# Tracing side-chain replacements in a minibinder for a DUF3795 protein

The target was a bacterial DUF3795 domain-containing protein.

Target sequence: MMDKIAYCGFDCTKCPLYLLSKGNLDKVERERITVKLLEEYKELKREDLYCEGCKSNGKLFPYCNDCYIRKCCEAKGINNCSECAEFPCQELKDIFSKFPEGLENLKNFKLKNKR

Starting minibinder: SVEGLSPAERRVYERAMRLLREVVREAPSLSEHEVRERIREVMRRVKADLESVREPREVRRAVMLELREEGERSSPSAARVYNQMLFMMILGLN

This is the structural model for those sequences.
Amino acid sequence: MMDKIAYCGFDCTKCPLYLLSKGNLDKVERERITVKLLEEYKELKREDLYCEGCKSNGKLFPYCNDCYIRKCCEAKGINNCSECAEFPCQELKDIFSKFPEGLENLKNFKLKNKR
Amino acid sequence: SVEGLSPAERRVYERAMRLLREVVREAPSLSEHEVRERIREVMRRVKADLESVREPREVRRAVMLELREEGERSSPSAARVYNQMLFMMILGLN
């Protein structure tokens, strides 16, 4: 369960790329999601459409290989940004502007680790 | 594609690509933090420019296609910068 919340707080179970890799989708749903992604992102190919989650040690979506948030957490040896003394830093604020749920998810980790 | 863009959209596309290519050229003399700040600055400018066009999604798609193609034919170090741009475009321009 915790490997489904990214270092930045994003919920991987809400990501179409994660669902294509790890979700329990039937063939019709898989094709629908695939076509929708390829229509929106013309530069992508079907072989790009995967992500096992940034905490899974599996394959990542190609653009995520250079994610600063993940690299920063890995370098600090922390499980996610909620464990960082600078939480929430400017890099996270950019993520939260697009995915505001990330802040709440990370705050929930902080509360559960209290005491 | 570029062929389907209006003149105004093409001007935004060309400015975006010029600014992004400048970041790629400058990246070897910049820290990783400075590269991210430069990309963020360009994304803010592009986002503002896109507010004035009729089909901002088509401009975004054209930029992302070109970034992917340039990255594929670039050195590994430059390809990483292109990949960071693609990542930040998903966050910033969609």
């Amino acid at each position: 369960m915790m490997d489904k919340i990214a270092y930045c707080g994003f919920d991987c179970t809400k990501c179409p790329l994660y669902l294509l890799s790890k979700g329990n989708l039937d063939k019709v749903e898989r094709e629908r999601i695939t076509v929708k992604l390829l229509e929106e992102y013309k530069e992508l190919k079907r072989e790009d459409l995967y992500c096992e989650g940034c905490k899974s040690n599996g394959k990542l979506f190609p653009y995520c290989n250079d994610c600063y948030i993940r690299k920063c957490c890995e370098a600090k040896g922390i499980n996610n940004c909620s464990e960082c003394a600078e939480f929430p830093c400017q890099e996270l604020k950019d993520i939260f502007s697009k995915f505001p749920e990330g802040l709440e998810n990370l705050k929930n980790f902080k509360l559960k680790n209290k005491r | 594609s570029v062929e389907g863009l209006s003149p105004a959209e093409r001007r935004v596309y060309e400015r975006a690509m010029r600014l992004l290519r400048e970041v790629v050229r400058e990246a070897p003399s910049l820290s990783e933090h400075e590269v991210r700040e430069r990309i963020r600055e360009v994304m803010r400018r592009v986002k503002a420019d896109l507010e004035s066009v009729r089909e901002p999604r088509e401009v975004r798609r054209a930029v992302m296609l070109e970034l992917r193609e340039e990255g594929e034919r670039s050195s590994p170090s430059a390809a990483r910068v292109y990949n960071q741009m693609l990542f930040m475009m998903i966050l910033g321009l969609n």

All structures and binding outcomes here are predictions drawn from modeled interfaces, and none was measured.

## 1. R61I

Replacing binder R61 with isoleucine was predicted to impair binding severely. The arginine, on helix 3, had formed a salt bridge with target E40 and a hydrogen bond to its backbone. An isoleucine side chain can do neither, which probably explains why the variant could not be placed reliably on the target. The starting design remained the current lead.

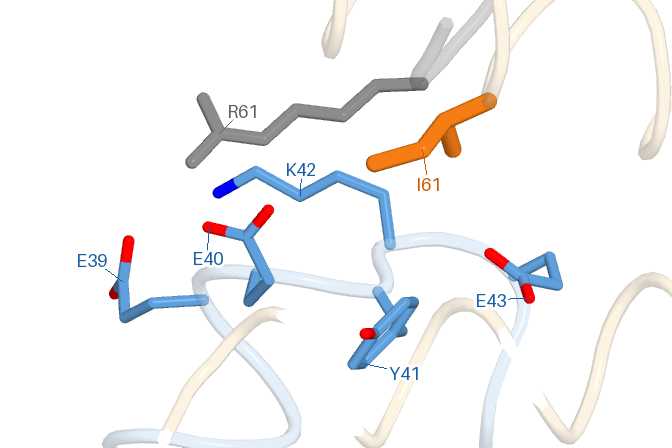
R61I laid onto the earlier design's pose, with the old side chain gray, the new one orange and target residues E39 through E43 blue. Here and below, any dashes link polar atoms that lie close in one sampled model; the text counts only contacts that most of the models share.

## 2. L65N

L65N came out far behind in the prediction. Binder L65, one helical turn from R61, had rested against target E43, and with asparagine there the model found no convincing binding arrangement. Glutamate has a nonpolar stem beneath its charged tip, and a short, polar side chain may cover that stem poorly.

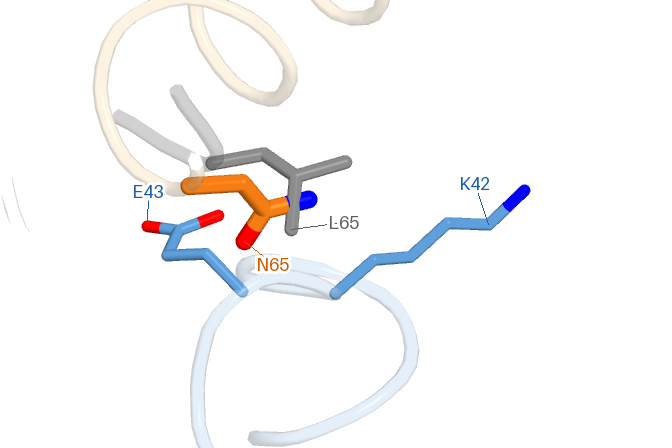
L65N beside target K42 and E43.

## 3. M64A, R68F and N94T

This variant was much less likely to bind, by the model, and its position on the target was uncertain. Binder M64 had packed against target Y41 and E43, while R68 had hydrogen-bonded to the backbone of target E43 and paired with target D48. Alanine gives up reach and phenylalanine gives up charge, so either could have hurt. The backbone of binder N94 had bonded to target K98, but the effect of that replacement could not be separated from the others.

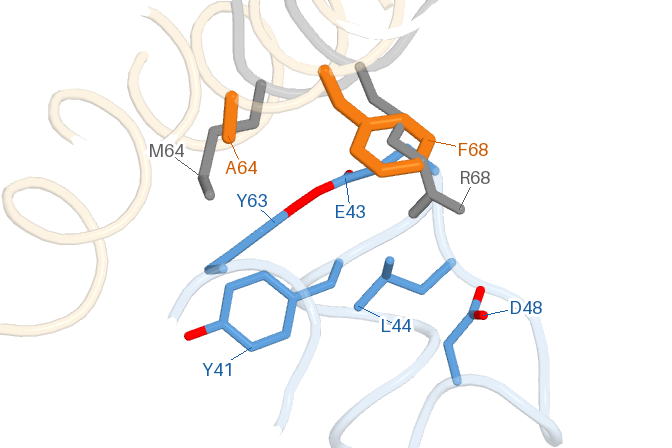
R68F and M64A with target Y41, E43, L44, D48 and Y63.

## 4. E32D, I39M and E72D

Together, these replacements were predicted to improve binding, and the variant became the current lead. None made a firm contact: binder D32 only grazed target Y68, M39 had no consistent partner, and D72 lost the glutamate's faint touch on target K45.

Elsewhere, binder Q84 gained a hydrogen bond to the backbone of target D66, and R40 settled against target Q90. Binder E37 also no longer sat near the like-charged target E91, although L91 lost contact with target I95. The benefit may therefore have been indirect.

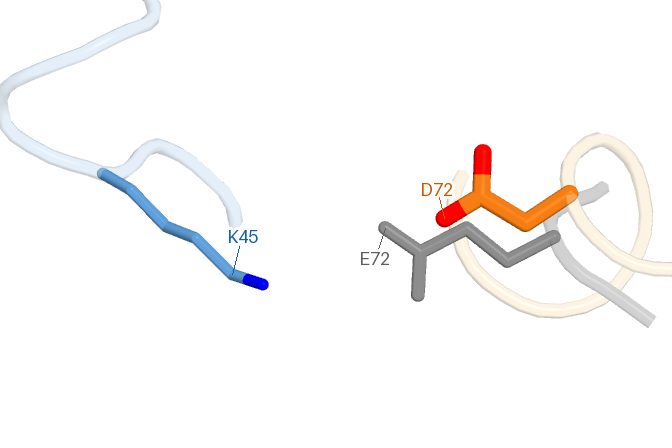
E72D near target K45.

## 5. R40S, L65Y and Q84D

The prediction put this variant well behind the current lead, with no dependable bound structure. Serine removed the charge that binder R40 had paired with target E91, and tyrosine added bulk where L65 had met target E43. Q84D placed a negative charge where glutamine had bonded to the backbone of target D66, itself acidic. Lost attraction and new repulsion were both plausible causes.

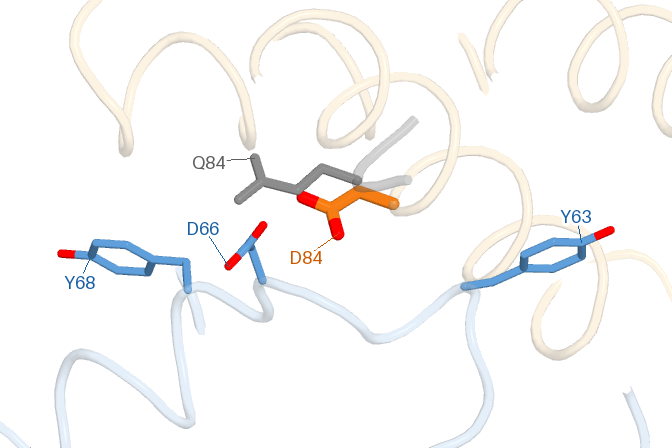
Q84D among target Y63, D66 and Y68.

## 6. G92L

By the model, G92L made the binder more likely to bind, and it was carried forward. The glycine, late in helix 4, had scarcely reached target K98, whereas leucine packed against target D94. Binder R40 also gained packing with target E91 and D94, as did R61 with target E40. Leucine probably supplied contact surface that glycine lacked, and its stronger preference for a helix may have steadied this end of the binder.

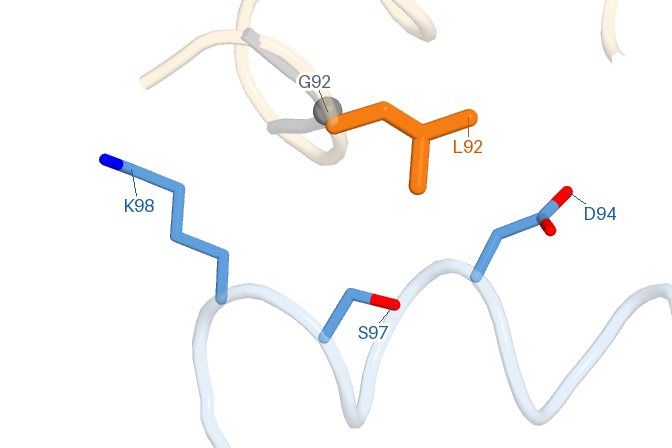
G92L with target D94, S97 and K98.

## 7. R60Y, M88V and I90W

This combination was predicted to be harmful, so the G92L design stayed the current lead. R60Y gave up a salt bridge to target E40, and M88V left only marginal contact with target Y68. Tryptophan at binder position 90 kept target Y41 and Y63, reaching F61 while losing K98. The new aromatic contact apparently did not offset the losses.

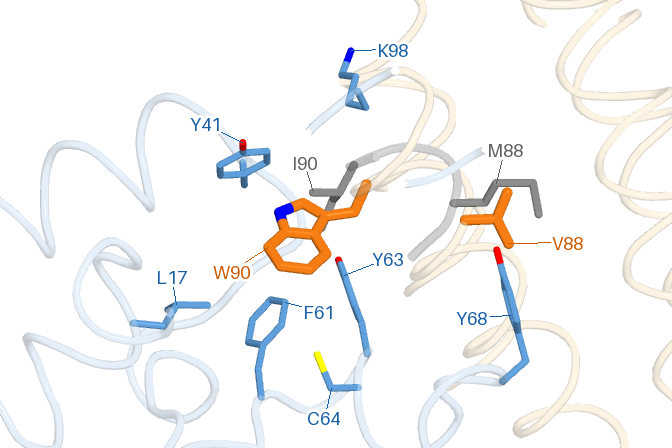
I90W and M88V with target residues including Y41, F61, Y63 and Y68.

## 8. R36H, R61L and I90F

These replacements came out behind in the prediction. Histidine at binder position 36 still packed against target Y68 and E91, but offered E91 a hydrogen bond in place of a salt bridge. Leucine at 61 touched only target K42, abandoning E40. Phenylalanine at 90 exchanged target K98 for F61, as tryptophan had. The two missing salt bridges were a likely cost, consistent with R61I.

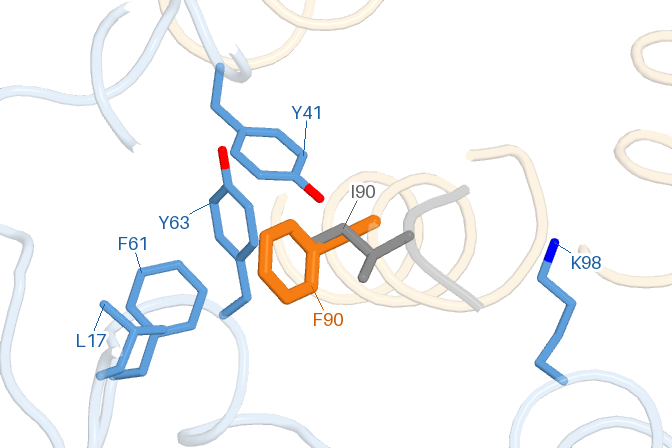
I90F with target L17, Y41, F61, Y63 and K98.

## 9. R60H, L65Y and L92S

The variant carrying these three was predicted to bind less well. Histidine at binder position 60 lost the salt bridge to target E40, and serine at 92 lost leucine's packing on target D94. Tyrosine at 65 kept target E43 and added K42, so a ring could fit there in the model. The lost contacts seemed the likelier explanation.

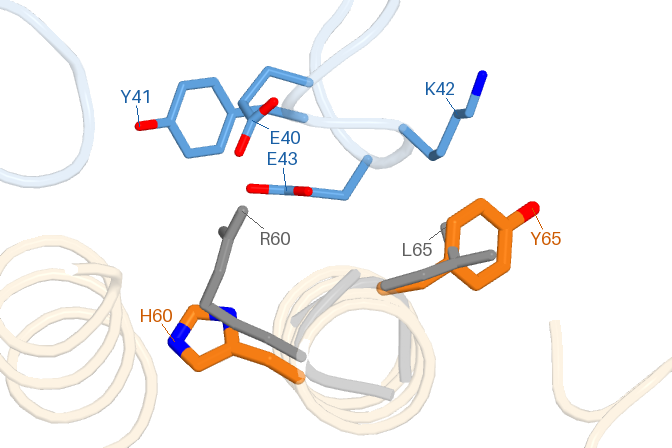
L65Y and R60H along target E40, Y41, K42 and E43.

## 10. L86S

L86S was predicted to be harmless, with no clear gain, and the current lead was kept. Serine on helix 4 still contacted target Y63, and binder M64 now reached that ring too, although R40 and F87 lost some packing. Position 86 apparently did not need a large hydrophobic side chain, perhaps because other binder residues also covered target Y63.

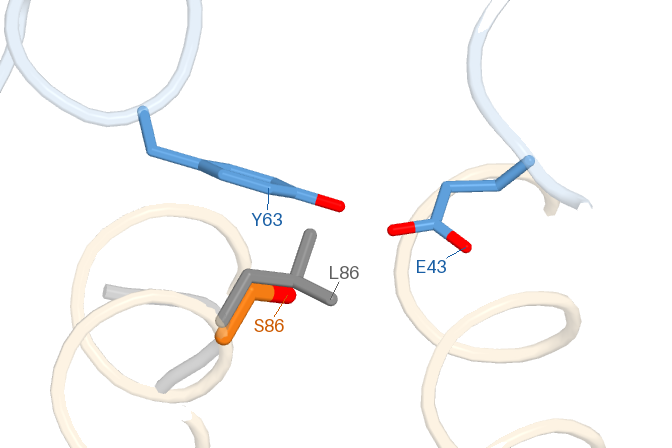
L86S near target E43 and Y63.

## 11. N83Y, L86V and I90Q

Changing these helix 4 residues was predicted to impair binding sharply, and the binder sat differently on the target. Binder N83 had hydrogen-bonded to target D66 and the backbone of P62, whereas tyrosine merely packed against D66. Neither V86 nor Q90 of the binder kept a lasting contact, so all three positions lost target Y63. Since L86S had been tolerated, the lost hydrogen bonds and the polar replacement of I90 were the stronger suspects.

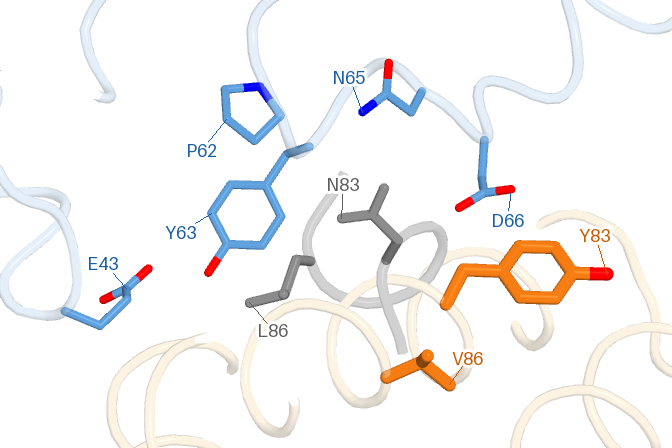
N83Y and L86V with target residues including P62, Y63 and D66.

## 12. V2A, L19E and N94P

This variant came out ahead in the prediction and became the current lead. Binder positions 2 and 19 had no stable target contact before or after, and proline at the C-terminus gave up a hydrogen bond to target K98. Binder R60 gained a hydrogen bond to the backbone of target E40, but N83 lost its bond to target P62 and R40 lost some packing. These contacts did not readily explain the improvement, and no single replacement could be credited.

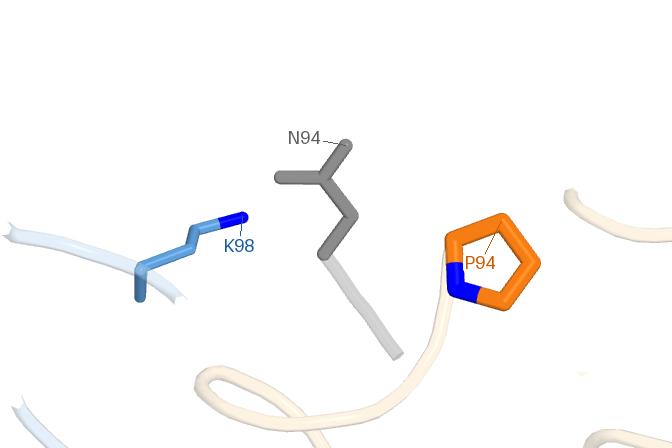
N94P beside target K98.

## 13. N83L, I90Y and L92Y

The model rated this variant less likely to bind. Leucine at binder position 83 kept target Y63 but could not hydrogen-bond to D66. Both tyrosines added contacts, position 90 with target F61 and K98, and position 92 with target E91 and I95. Meanwhile, binder R61 lost its bond to the backbone of target E40. Bulky rings may have shifted the fit at the expense of existing polar contacts.

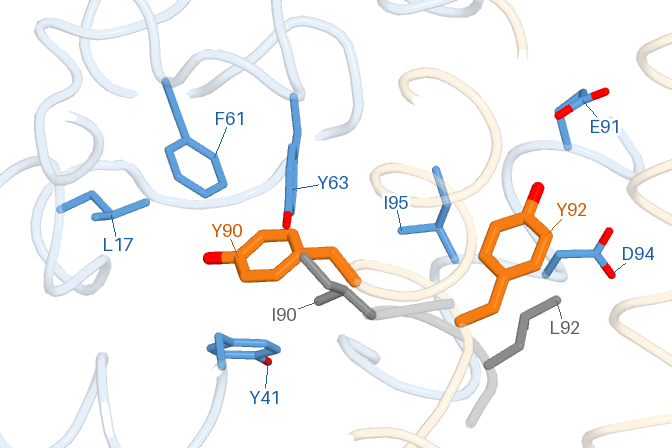
I90Y and L92Y with target residues including Y41, F61, Y63, E91, D94 and I95.

## 14. R60Y, R80Q and L91M

These replacements were predicted to be very harmful. Tyrosine at binder position 60 lost both polar links to target E40, and neighboring R61 lost its salt bridge there too. Glutamine at 80 only brushed target D66, against which arginine had packed. Methionine at 91 retained target I95 and F99 but dropped D94 and K98. Losing both salt bridges to target E40 may have been especially costly.

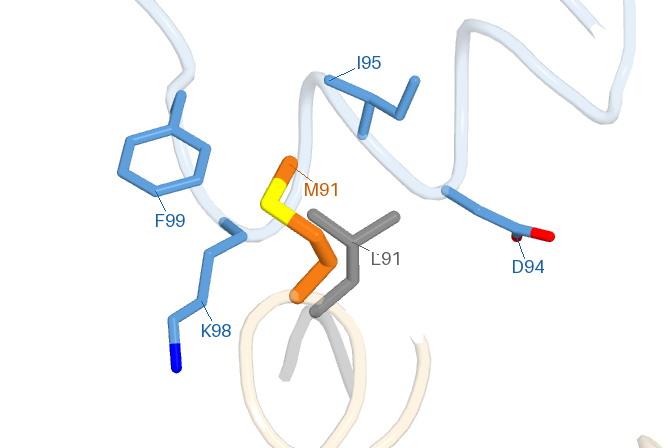
L91M with target D94, I95, K98 and F99.

## 15. R36K, R40E and R68Q

Replacing these arginines left the variant far behind in the prediction, without a trustworthy placement. Binder R36 had paired with target E91, R40 with target E91 and D94, and R68 with target D48. Lysine preserved the charge, but R68Q removed it and R40E reversed it beside two acidic residues. Poor charge matching was the probable cause.

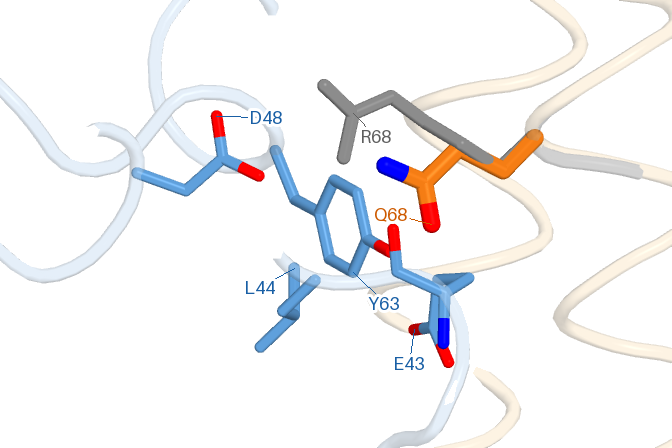
R68Q laid onto the earlier design's pose, with target E43, L44, D48 and Y63.

## 16. R60L, R80Y and L92N

This set was predicted to impair binding. Leucine at binder position 60 lost target E40, and asparagine at 92 lost target D94, while tyrosine at 80 still packed against target D66. Binder L93 picked up contacts with target Y41 and K98, apparently too little to compensate. The result echoed variant 9, which had also replaced both R60 and L92.

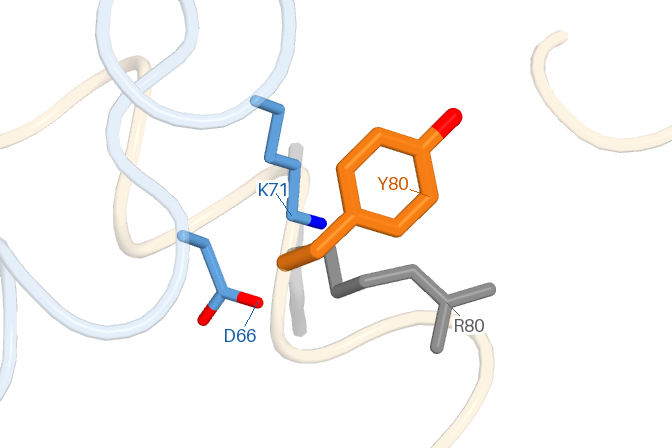
R80Y near target D66 and K71.

## 17. H33T, R36I and M64E

A large drop in predicted binding followed these replacements. Threonine at binder position 33 lost a slight contact with target Y68, and isoleucine at 36 kept that ring but lost the salt bridge to target E91. M64E gave up packing on target Y41 and put a negative charge beside target E43. That repulsion and the missing salt bridge probably both contributed.

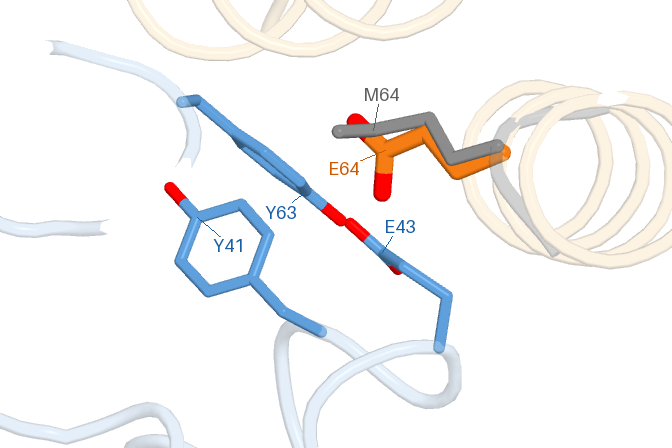
M64E with target Y41, E43 and Y63.

## What the predictions favor for this target

The best design was variant 12, which carried V2A, L19E, E32D, I39M, E72D, G92L and N94P and came out far ahead of the start in the prediction.

Final minibinder: SAEGLSPAERRVYERAMRELREVVREAPSLSDHEVRERMREVMRRVKADLESVREPREVRRAVMLELREEGDRSSPSAARVYNQMLFMMILLLP

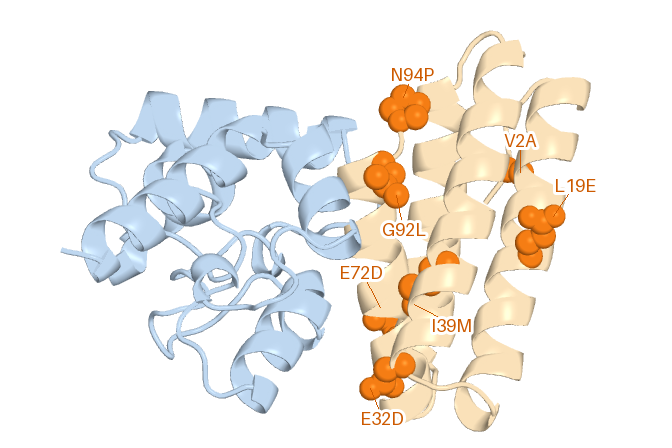
The final complex, with the target pale blue, the binder pale orange and side chains that differ from the start shown as orange spheres.

The predictions favor arginines facing the target's acidic residues: binder R36 and R40 at target E91, with R40 also reaching D94; R60 and R61 at target E40; and R68 at target D48. They also favor hydrogen-bonding amides, binder N83 and Q84, at target D66.

Nonpolar side chains complete the modeled interface: binder M64 and L65 against target E43, M64 and I90 against target Y41, I90 against target Y63, F87 and L91 against target I95, and L92 against target D94. Single replacements supported R61, L65 and L92, and showed that position 86 tolerated serine. The evidence for the rest came from contacts and combined replacements, and is less certain.

The predictions argue against removing the interface arginines, making position 65 small and polar, or placing acidic side chains at binder positions 40, 64 and 84. Aromatic rings at position 90 reached target F61, but no variant carrying one was predicted to improve binding.